Scientist: The target is 8-oxo-dGTP diphosphatase from Planctomycetaceae, and the binder is an antibody Fv.

Target sequence: MQIIGISLVEHENCYVVGIRPEGAVLAGFAEFPGGKQLLPESTSETAVRECREETGLQVEALRLLHQEQFTYEHGEVLLDFWQCKLVDGQSPDSLQAPWKWIPRNELDSYSFPPANAVVLEQIRISTPVD

Starting VH and VL, each numbered straight along its own chain: VH: QVQLVQSGAEVKKPGSSVKVSCKASGGTLNILGLSWVRQAPGQGLEWMGGIEHIYGLANYAQKFQGRVTITADESTSTAYMELSSLRSEDTAVYYCARPLYGNPHKPGKAIWGQGTMVTVSS VL: DIQMTQSPSTLSASVGDRVTITCRASQSVIRYVAWYQQKPGKAPKLLIYKASRLASGVPSRFSGSGSGTEFTLTISSLQPDDFATYYCQQLLREPYTFGGGTKVEIK

This is the structural model for those sequences.
Amino acid sequence: MQIIGISLVEHENCYVVGIRPEGAVLAGFAEFPGGKQLLPESTSETAVRECREETGLQVEALRLLHQEQFTYEHGEVLLDFWQCKLVDGQSPDSLQAPWKWIPRNELDSYSFPPANAVVLEQIRISTPVD
Amino acid sequence: QVQLVQSGAEVKKPGSSVKVSCKASGGTLNILGLSWVRQAPGQGLEWMGGIEHIYGLANYAQKFQGRVTITADESTSTAYMELSSLRSEDTAVYYCARPLYGNPHKPGKAIWGQGTMVTVSS
Amino acid sequence: DIQMTQSPSTLSASVGDRVTITCRASQSVIRYVAWYQQKPGKAPKLLIYKASRLASGVPSRFSGSGSGTEFTLTISSLQPDDFATYYCQQLLREPYTFGGGTKVEIK
């Protein structure tokens, strides 16, 4: 089983989003930071680690928003979507290119891989904190 | 601009196999991310398989499981779909297609190959 | 598998008519529906993605709507170039199934 931790990093009603590079599967699609779990870490620790490695941001995982599971002929993939926030003292301006802060109400204008569909709908219909 | 160019038409006997190629040209494209769709004469579109998941796993429609194999040669930017144990019902035009995408600055676009006619006759 | 039921299967219309084509999913696909136009001997052409977003280079007389299980493609004023077959496709879950198609014919 391949296990993936994904960070939904929210700050002031914006989310950290990137565009998949040329050469990747689904190149040109938008994505959230994340990657493969490296045992013995948990998927929340995966989400935090991958976010720091890819975006430069230090974040805290708050809660598991959604878990998506796919069964393939020769294996399974589990995706854990973690709501995250910036740790105290982390500047949002430290976000490394090419990652961007995208307003929540603009997320629907981007094409994300189908595995993100449920969590994106949850974000779309949820009430903003402020 | 990127184009998907498919191999030419083929006539096959029942029980044989066909391997259709799909070459990306005019840019960089991940050829493992292509979908395969077929259309029998006078019929609708039928999704066969592809790699649509960001974690790189191929999936096939149940109808084709065990008969279809999707592969790629990255050195030539060419994807392949091989269908085995051919029957007359497999007579169709076979398409490769890139998944659609869009963002505020680049409206969604899907890229389809021109199609490859495969005729299975005894 | 998610079934996509498209209606009508054939539609006769005149230039200038408003044309409406419906697609129903057997379970919710949220908004992950695309619409395609296909002419004889040609590959399908993307018209609409995410139920309502217009694809690159597509005339504004085409529009899409719906969410959940019910989706509609509308052509506000049919043009001669619009006589074709139209397909919906759900893109939420593999296999990414198509509707059966709607052939729009000249009356």
């Amino acid at each position: 089983m391949q296990i993936i931790g994904i960070s939904l990093v929210e700050h002031e009603n914006c989310y950290v989003v990137g565009i998949r590079p040329e050469g990747a599967v689904l190149a040109g699609f938008a994505e959230f930071p994340g990657g493969k779990q490296l045992l013995p870490e948990s998927t929340s620790e995966t989400a935090v680690r991958e976010c720091r490695e890819e975006t430069g941001l230090q974040v805290e995982a708050l809660r598991l928003l959604h878990q998506e599971q796919f069964t393939y002929e020769h294996g399974e993939v589990l995706l854990d979507f973690w709501q995250c926030k910036l740790v105290d003292g982390q500047s949002p301006d430290s976000l490394q290119a090419p990652w961007k802060w995208i307003p929540r109400n603009e997320l629907d204008s981007y094409s994300f891989p189908p595995a993100n569909a449920v969590v994106l709908e949850q974000i779309r219909i949820s009430t903003p904190v402020d | 601009q990127v184009q998907l160019v498919q191999s030419g038409a083929e006539v096959k006997k029942p029980g044989s196999s066909v391997k259709v190629s799909c070459k990306a040209s005019g840019g960089t494209l991940n050829i493992l991310g292509l979908s395969w769709v077929r259309q029998a004469p006078g019929q609708g579109l039928e999704w066969m398989g592809g790699i649509e998941h960001i974690y790189g796993l191929a999936n096939y429609a149940q109808k084709f499981q065990g008969r279809v194999t999707i592969t790629a040669d990255e050195s030539t930017s060419t994807a392949y779909m091989e269908l085995s144990s051919l029957r007359s019902e497999d007579t169709a035009v076979y398409y490769c297609a890139r998944p659609l995408y869009g963002n505020p600055h680049k409206p969604g676009k899907a890229i389809w190959g021109q199609g490859t006619m495969v005729t299975v006759s005894s | 598998d998610i079934q996509m039921t498209q209606s009508p299967s054939t539609l006769s219309a005149s230039v200038g008519d408003r044309v409406t084509i419906t697609c129903r999913a057997s379970q919710s696909v949220i908004r992950y529906v695309a619409w395609y136009q296909q002419k004889p001997g040609k590959a399908p052409k993307l018209l609409i993605y995410k139920a309502s977003r217009l694809a690159s280079g597509v005339p504004s007389r085409f529009s899409g709507s719906g969410s959940g299980t019910e989706f509609t493609l509308t052509i506000s004023s049919l043009q001669p170039d619009d006589f074709a077959t139209y397909y919906c496709q759900q893109l939420l879950r593999e296999p990414y199934t198509f509707g059966g198609g709607t052939k729009v014919e000249i009356k």

The structures are computed, and every change in binding we discuss is a prediction, not a measurement.

Take VL p.Leu91Arg first. Leu91 sits in CDR-L3 and only just reaches the target's Pro114. Would you classify the predicted effect on binding as increased, decreased or unchanged?

Colleague: Increased, so the mutation is carried forward. Arg91 itself comes no closer to Pro114 than Leu91 did, but VL Tyr96 now packs against that proline. The benefit may be indirect, since the new side chain's own contacts don't account for it.

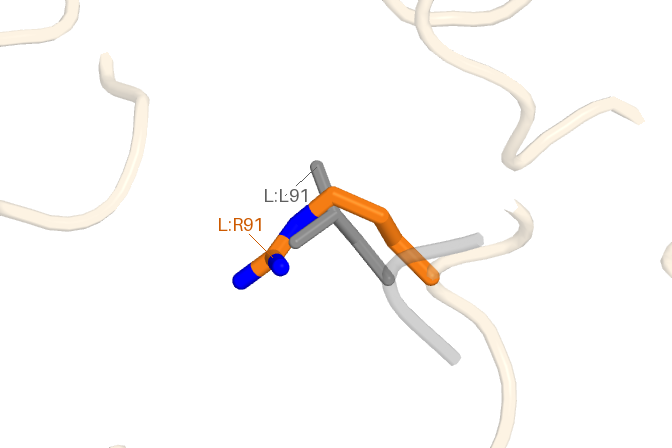
VL p.Leu91Arg, with the old side chain in gray and the new one in orange; no target residue (blue) is close enough to be drawn. The close-ups each come from a single predicted structure, whose polar contacts are dashed; a bond that most other predictions lack is treated as absent in the text.

Scientist: Next, VH p.His53Asn/VH p.Lys106Gln. His53, in CDR-H2, packs on the target's Phe70, while Lys106, in CDR-H3, has no steady contact. Is predicted binding tightened or loosened?

Colleague: Tightened, by the look of the model, and both mutations join the working design. Asn53 packs on the target's Tyr72 instead of Phe70, and Gln106 still touches nothing steadily. Nearby, VH Ala58 gains a backbone-to-backbone hydrogen bond with the target's Glu73, and VH Tyr60 also hydrogen-bonds to Glu73. VH Asn30 gives up its packing on Gly23. Smaller, uncharged Asn53 may suit this strand edge, but the two mutations were never separated.

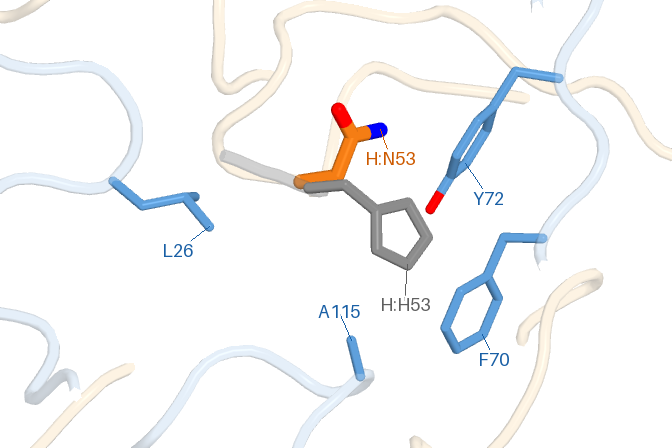
VH p.His53Asn, shown with target residues Leu26, Phe70, Tyr72 and Ala115.

Scientist: Back to CDR-L3 for VL p.Arg93Thr. Arg93 forms a salt bridge with the target's Glu68. Is this variant worth pursuing for binding?

Colleague: Not on the predictions, which put it about level with the working design, so Arg93 stays. Thr93 is short and uncharged and has no steady target contact. The lost salt bridge apparently contributes little here.

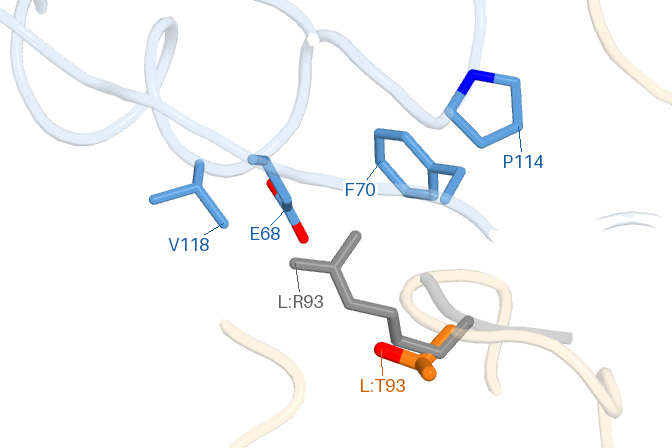
VL p.Arg93Thr, shown with target residues Glu68, Phe70, Pro114 and Val118.

Scientist: Now VH p.Pro104Ile/VL p.Tyr49Val. Pro104, in CDR-H3, packs on the target's Ser109 and Tyr110. Tyr49, in the VL framework, grazes Ser111. Does binding get worse or better?

Colleague: Worse, most likely, so neither mutation is kept. Ile104 gains a backbone-to-backbone hydrogen bond with Ser109 and still packs on it, but no longer on Tyr110. Val49 touches nothing steadily, and VL Arg31 stops packing on the target's Arg124. Lost packing on Tyr110 may matter, though the pair can't tell us which mutation does the harm.

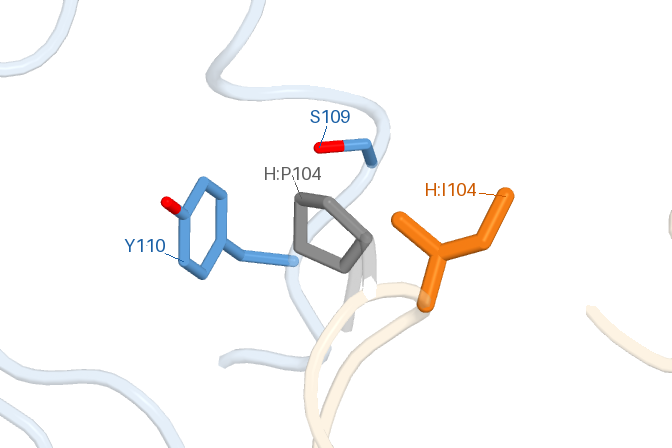
VH p.Pro104Ile, shown with target residues Ser109 and Tyr110.

Scientist: What about VH p.Leu100Met? Leu100 is in CDR-H3 and makes only marginal contact with the target's Phe29. Does the mutation improve complementarity at the interface?

Colleague: No, predicted binding is about unchanged, and Leu100 stays. Met100 has the same marginal contact with Phe29. That fits a swap between two nonpolar side chains of similar size.

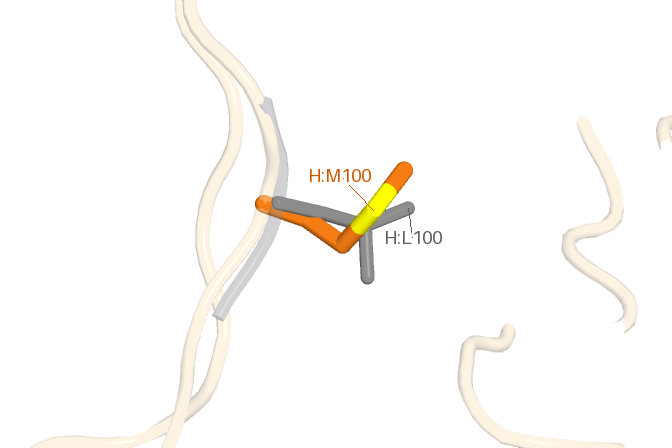
VH p.Leu100Met; no target residue is close enough to be drawn.

Scientist: Then VH p.Gly102Leu, also in CDR-H3. Gly102 makes two hydrogen bonds through its backbone to the target's Ser111, one of them to Ser111's own backbone. How would you classify the effect?

Colleague: Decreased, according to the prediction, so glycine remains. Both hydrogen bonds survive in the model, and VH Asn30 even gains one to the backbone of Ala24, while VL Arg53 loses its packing on Ser109. The contacts don't fully explain the drop; the likeliest reason is bulk where glycine has no side chain at all.

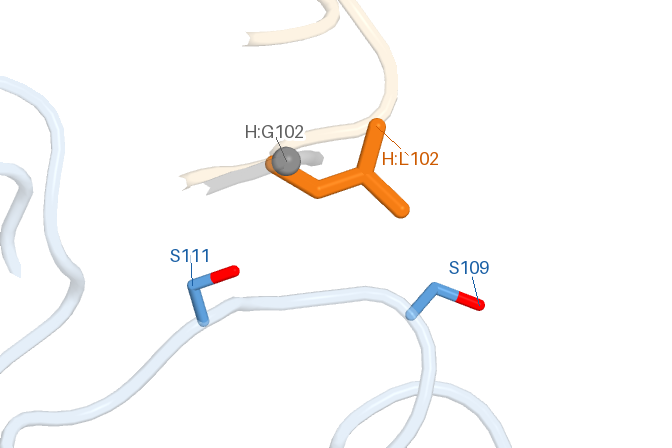
VH p.Gly102Leu, shown with target residues Ser109 and Ser111.

Scientist: Position 104 again, in a triple: VH p.Pro104Trp/VL p.Tyr32Phe/VL p.Arg53Leu. Pro104 still packs on Ser109 and Tyr110. Tyr32, in CDR-L1, packs on the target's Ala117, and Arg53, in CDR-L2, has a salt bridge with Asp108 and packs on Ser109. Tightened or loosened?

Colleague: Loosened, as modelled, and the working design stands. Trp104 spreads over the target's Ile19, Lys100, Ile102 and Tyr110 but leaves Ser109. Phe32 keeps Ala117, whereas Leu53 scarcely meets Asp108. VH Tyr101 also loses Gly28, VH Gly102 loses its backbone-to-backbone bond with Ser111, and VH Asn103 loses Tyr110. Uncharged Leu53 can't pair with Asp108, which may contribute, but the three mutations can't be told apart.

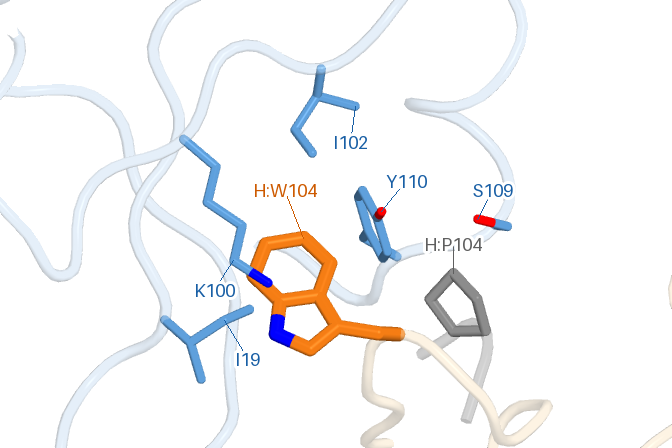
VH p.Pro104Trp, shown with target residues Ile19, Lys100, Ile102, Ser109 and Tyr110.

Scientist: Consider VH p.Pro99Asn/VL p.Lys50Leu. Pro99, in CDR-H3, packs on the target's Leu26. Lys50, in CDR-L2, hydrogen-bonds to the backbone of Asp108 and Tyr110. Is the variant worth pursuing?

Colleague: No, it is predicted to bind far worse, and both original residues stay. Asn99 has no steady contact, and Leu50 packs on Ser111 without replacing the hydrogen bonds. VH Arg98 loses its bond to the backbone of Ala27, and VH Tyr101 trades Gly28 for Ser111. Leucine's nonpolar side chain can't do lysine's polar work, and polar Asn99 gives up a nonpolar contact; how the damage divides is unknown.

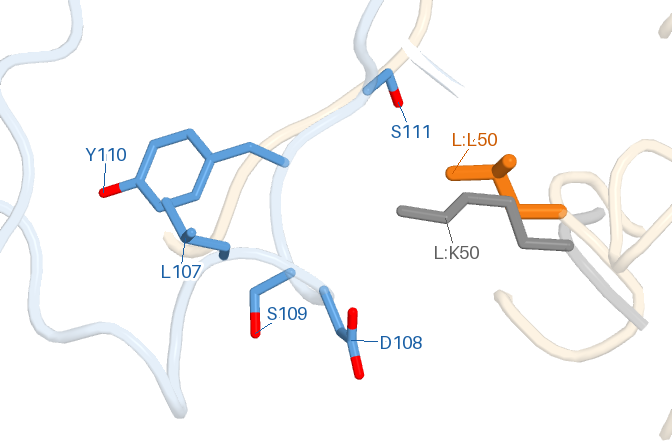
VL p.Lys50Leu, shown with target residues Leu107, Asp108, Ser109, Tyr110 and Ser111.

Scientist: On to VH p.Asn30Ile in CDR-H1. Asn30 hydrogen-bonds to the backbone of the target's Gly23 and packs on Ala24 and Val25. Can you tell me whether binding gets worse or better?

Colleague: Most likely neither; the prediction is roughly level, and Asn30 is retained. Ile30 has no steady contact of its own, but VH Leu29 now packs on Gly23 and VL Arg31 forms a salt bridge with the target's Glu121. Those gains may offset what asparagine provided.

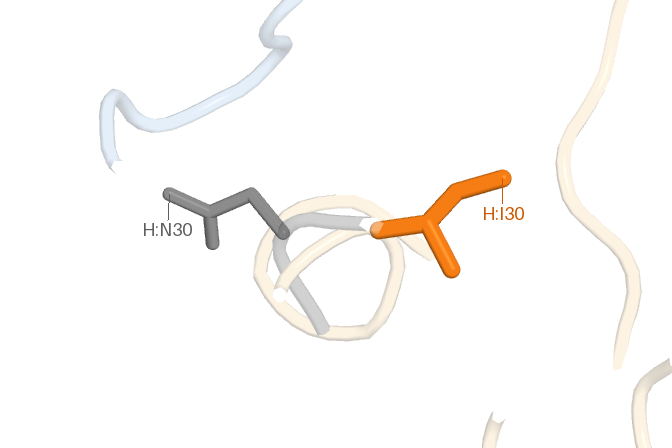
VH p.Asn30Ile, with the old binder laid onto the new pose; no target residue is close enough to be drawn.

Scientist: Another triple: VH p.Gly33Thr/VH p.Tyr101Thr/VL p.Arg93Lys. Gly33, in CDR-H1, just brushes the target's Val25; Tyr101, in CDR-H3, packs on Gly28 and Phe29; Arg93 has its salt bridge with Glu68. Does complementarity improve?

Colleague: No, binding is expected to worsen, so none of the three is adopted. Thr33 does hydrogen-bond to the backbone of Leu26 and pack on it, but Thr101 keeps only Phe29, and Lys93 has no steady contact. VH Asn30 also stops packing on Ala24 and Val25. Losing tyrosine's large aromatic ring is a plausible cause, though not an isolated one.

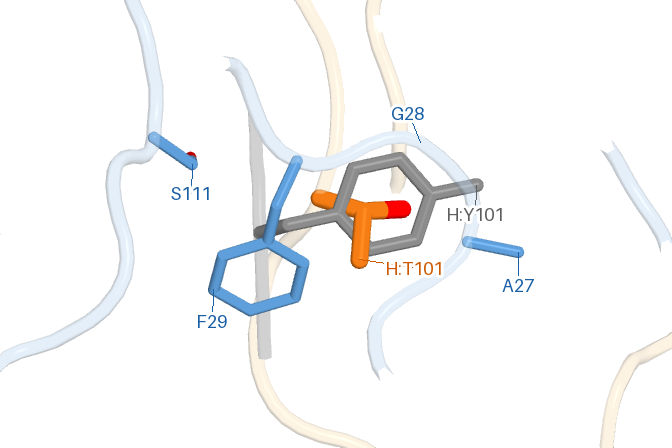
VH p.Tyr101Thr, shown with target residues Ala27, Gly28, Phe29 and Ser111.

Scientist: Position 30 once more, with VH p.Asn30Arg. The asparagine's contacts are as before: the backbone of Gly23, plus Ala24 and Val25. Increased, decreased or unchanged?

Colleague: Decreased, by prediction, and Asn30 stays. Arg30 packs on Gly23 but loses the hydrogen bond and the contacts with Ala24 and Val25. Since uncharged isoleucine was tolerated here, the likely problem is a long, charged side chain that finds no partner.

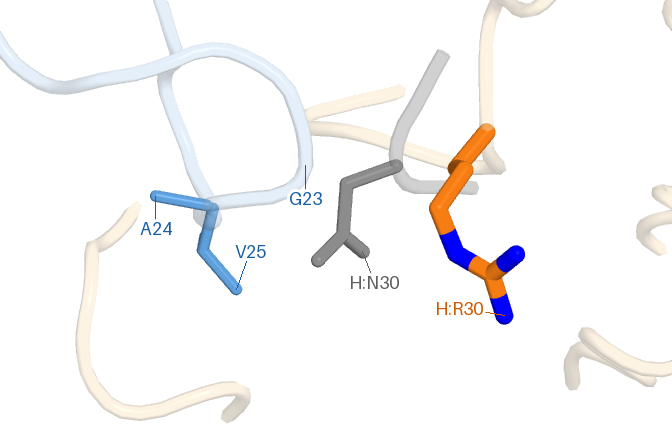
VH p.Asn30Arg, shown with target residues Gly23, Ala24 and Val25.

Scientist: And VH p.Gly102Pro, where glycine's backbone holds Ser111 through two hydrogen bonds? Tightened or loosened?

Colleague: Loosened, the model suggests, so Gly102 is kept. Pro102 retains one backbone hydrogen bond to Ser111 but loses the backbone-to-backbone one, and VH Arg98 lets go of Ala27. New contacts from VH His105 to Tyr110, and from VH Asn30 to the backbone of Ala24, don't make up for it. As with leucine, a side chain seems unwelcome here.

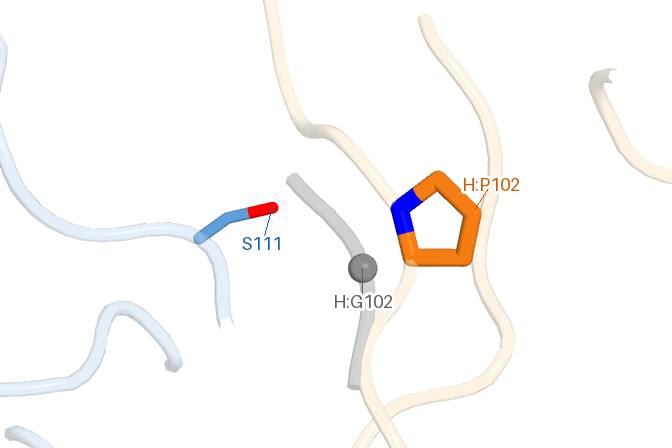
VH p.Gly102Pro, shown with target residue Ser111.

Scientist: Then VH p.Glu52Asn/VH p.Tyr55His/VL p.Tyr96Phe. In CDR-H2, Glu52 lies at the fringe of Leu26 and Pro114, and Tyr55 packs on the target's Ile4, Val77 and Leu79. In CDR-L3, Tyr96 packs on Pro114. Worth pursuing?

Colleague: No, binding is predicted to be much worse, and all three positions revert. His55 hydrogen-bonds to the target's Gln2 but packs only on Val77. Asn52 touches nothing steadily, while Phe96 keeps Pro114. VH Asn53 loses Tyr72, and VH Ile54 loses Arg20. Smaller, more polar histidine probably suits the nonpolar patch less well than tyrosine, but the trial doesn't isolate it.

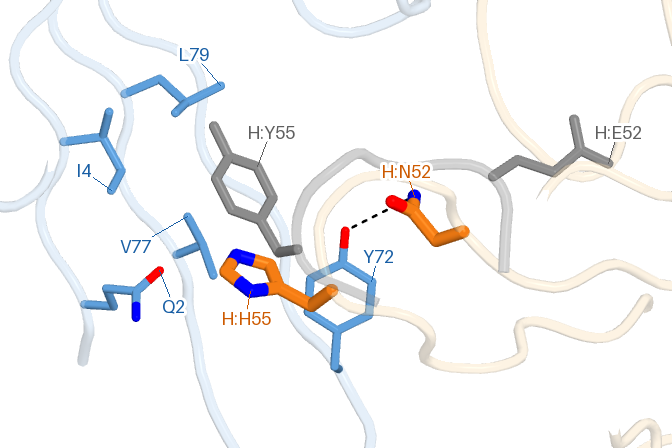
VH p.Tyr55His and VH p.Glu52Asn, shown with target residues Gln2, Ile4, Tyr72, Val77 and Leu79.

Scientist: Position 96 alone, then: VL p.Tyr96Pro, starting from the tyrosine that packs on Pro114. Worse or better?

Colleague: Worse, most likely, so Tyr96 stays. Pro96 has no steady target contact, and VL Arg31 no longer packs on Arg124. Proline lacks the aromatic ring that covers Pro114, which is the simplest explanation.

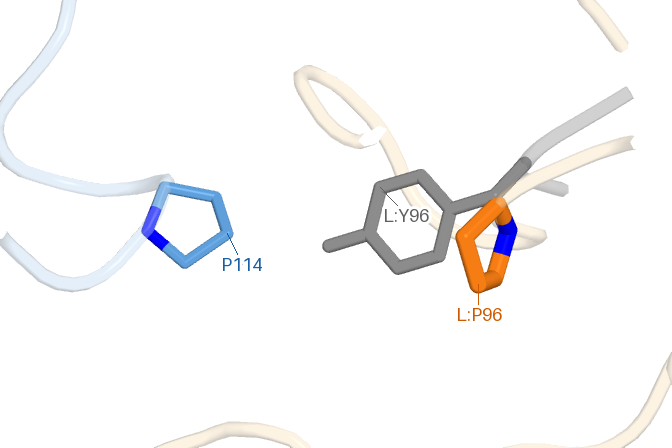
VL p.Tyr96Pro, shown with target residue Pro114.

Scientist: How about VH p.Asn103Gln in CDR-H3? Asn103 packs on the target's Tyr110. Does the longer side chain improve complementarity?

Colleague: No, predicted binding is about the same, and Asn103 remains. Gln103 still packs on Tyr110 and adds hydrogen bonds to the backbone of Gly28 and Ser111, while VH Asn30 picks up contacts with Gly23 and Ala24. The contacts don't say why these additions bring no gain.

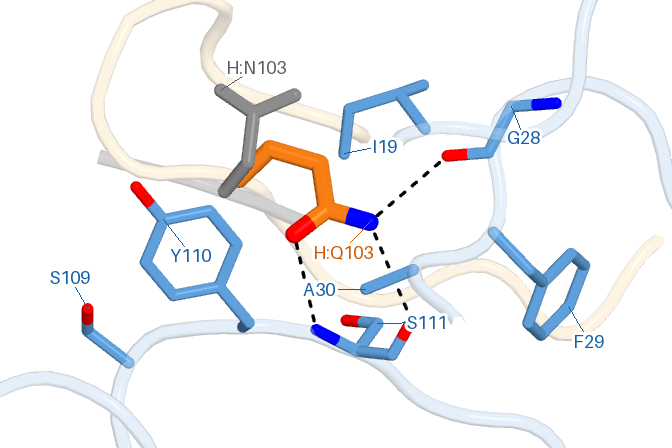
VH p.Asn103Gln, shown with target residues Ile19, Gly28, Phe29, Ala30, Ser109, Tyr110 and Ser111.

Scientist: Now VH p.Leu100Pro/VL p.Ala55Gly/VL p.Tyr96Phe. Leu100 is marginal to Phe29, Ala55 in CDR-L2 has no steady contact, and Tyr96 packs on Pro114. How do you classify this one?

Colleague: Increased, on the prediction, and all three mutations enter the working design. Pro100 is as marginal as leucine was, Gly55 touches nothing steadily, and Phe96 still packs on Pro114. VL Arg31 loses Arg124. Phenylalanine preserves the aromatic contact, but the contacts don't explain the gain or assign it to one mutation.

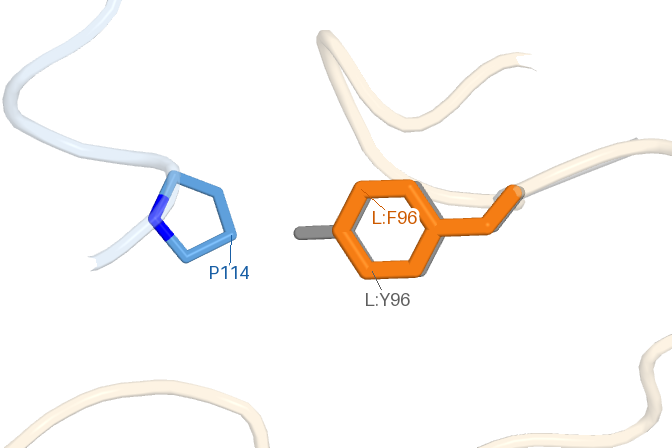
VL p.Tyr96Phe, shown with target residue Pro114.

Scientist: Where does that leave the design overall?

Colleague: This last variant is the best of the series, and it is predicted to bind far better than the start. It carries VH p.His53Asn/VH p.Leu100Pro/VH p.Lys106Gln and VL p.Ala55Gly/VL p.Leu91Arg/VL p.Tyr96Phe.

Final VH and VL: VH: QVQLVQSGAEVKKPGSSVKVSCKASGGTLNILGLSWVRQAPGQGLEWMGGIENIYGLANYAQKFQGRVTITADESTSTAYMELSSLRSEDTAVYYCARPPYGNPHQPGKAIWGQGTMVTVSS VL: DIQMTQSPSTLSASVGDRVTITCRASQSVIRYVAWYQQKPGKAPKLLIYKASRLGSGVPSRFSGSGSGTEFTLTISSLQPDDFATYYCQQRLREPFTFGGGTKVEIK

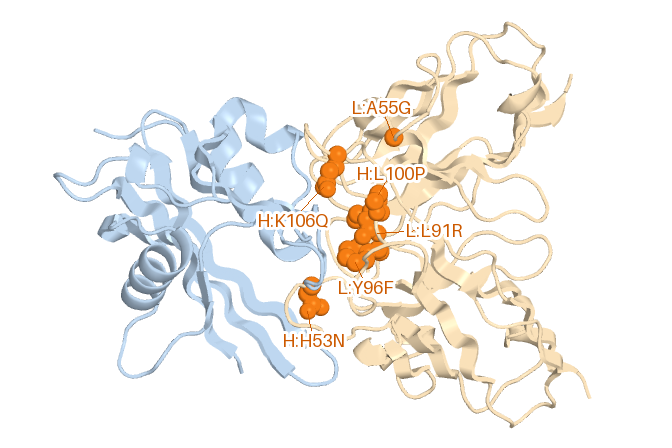
The whole final complex, with the target in pale blue, the binder in pale orange and the side chains that differ from the start as orange spheres.

Scientist: So what does this target want from a binder?

Colleague: The predictions favor aromatic side chains over its nonpolar surface: VH Tyr55 on Ile4, Val77 and Leu79, VH Tyr101 on Gly28 and Phe29, and tyrosine or phenylalanine at VL 96 on Pro114. Only position 96 has a single-mutation test, where proline does worse.

Around Asp108, they favor positive charge, from VL Lys50 and VL Arg53. Replacing either with leucine accompanies a loss, though always alongside other mutations.

Scientist: And the tighter spots?

Colleague: VH 102 should stay glycine, facing Ser111; leucine and proline each do worse alone. At VH 30, beside Gly23, Ala24 and Val25, asparagine or isoleucine is acceptable, but arginine is best avoided. VH Pro104 is a cautious keep, since both replacements came in losing combinations.

Scientist: Where is there freedom?

Colleague: VH Leu100 accepts methionine, VH Asn103 accepts glutamine, and VL Arg93 accepts threonine, all with little predicted change. Asn103 and Arg93 also carry a warning: an added hydrogen bond or a lost salt bridge need not shift the predicted binding.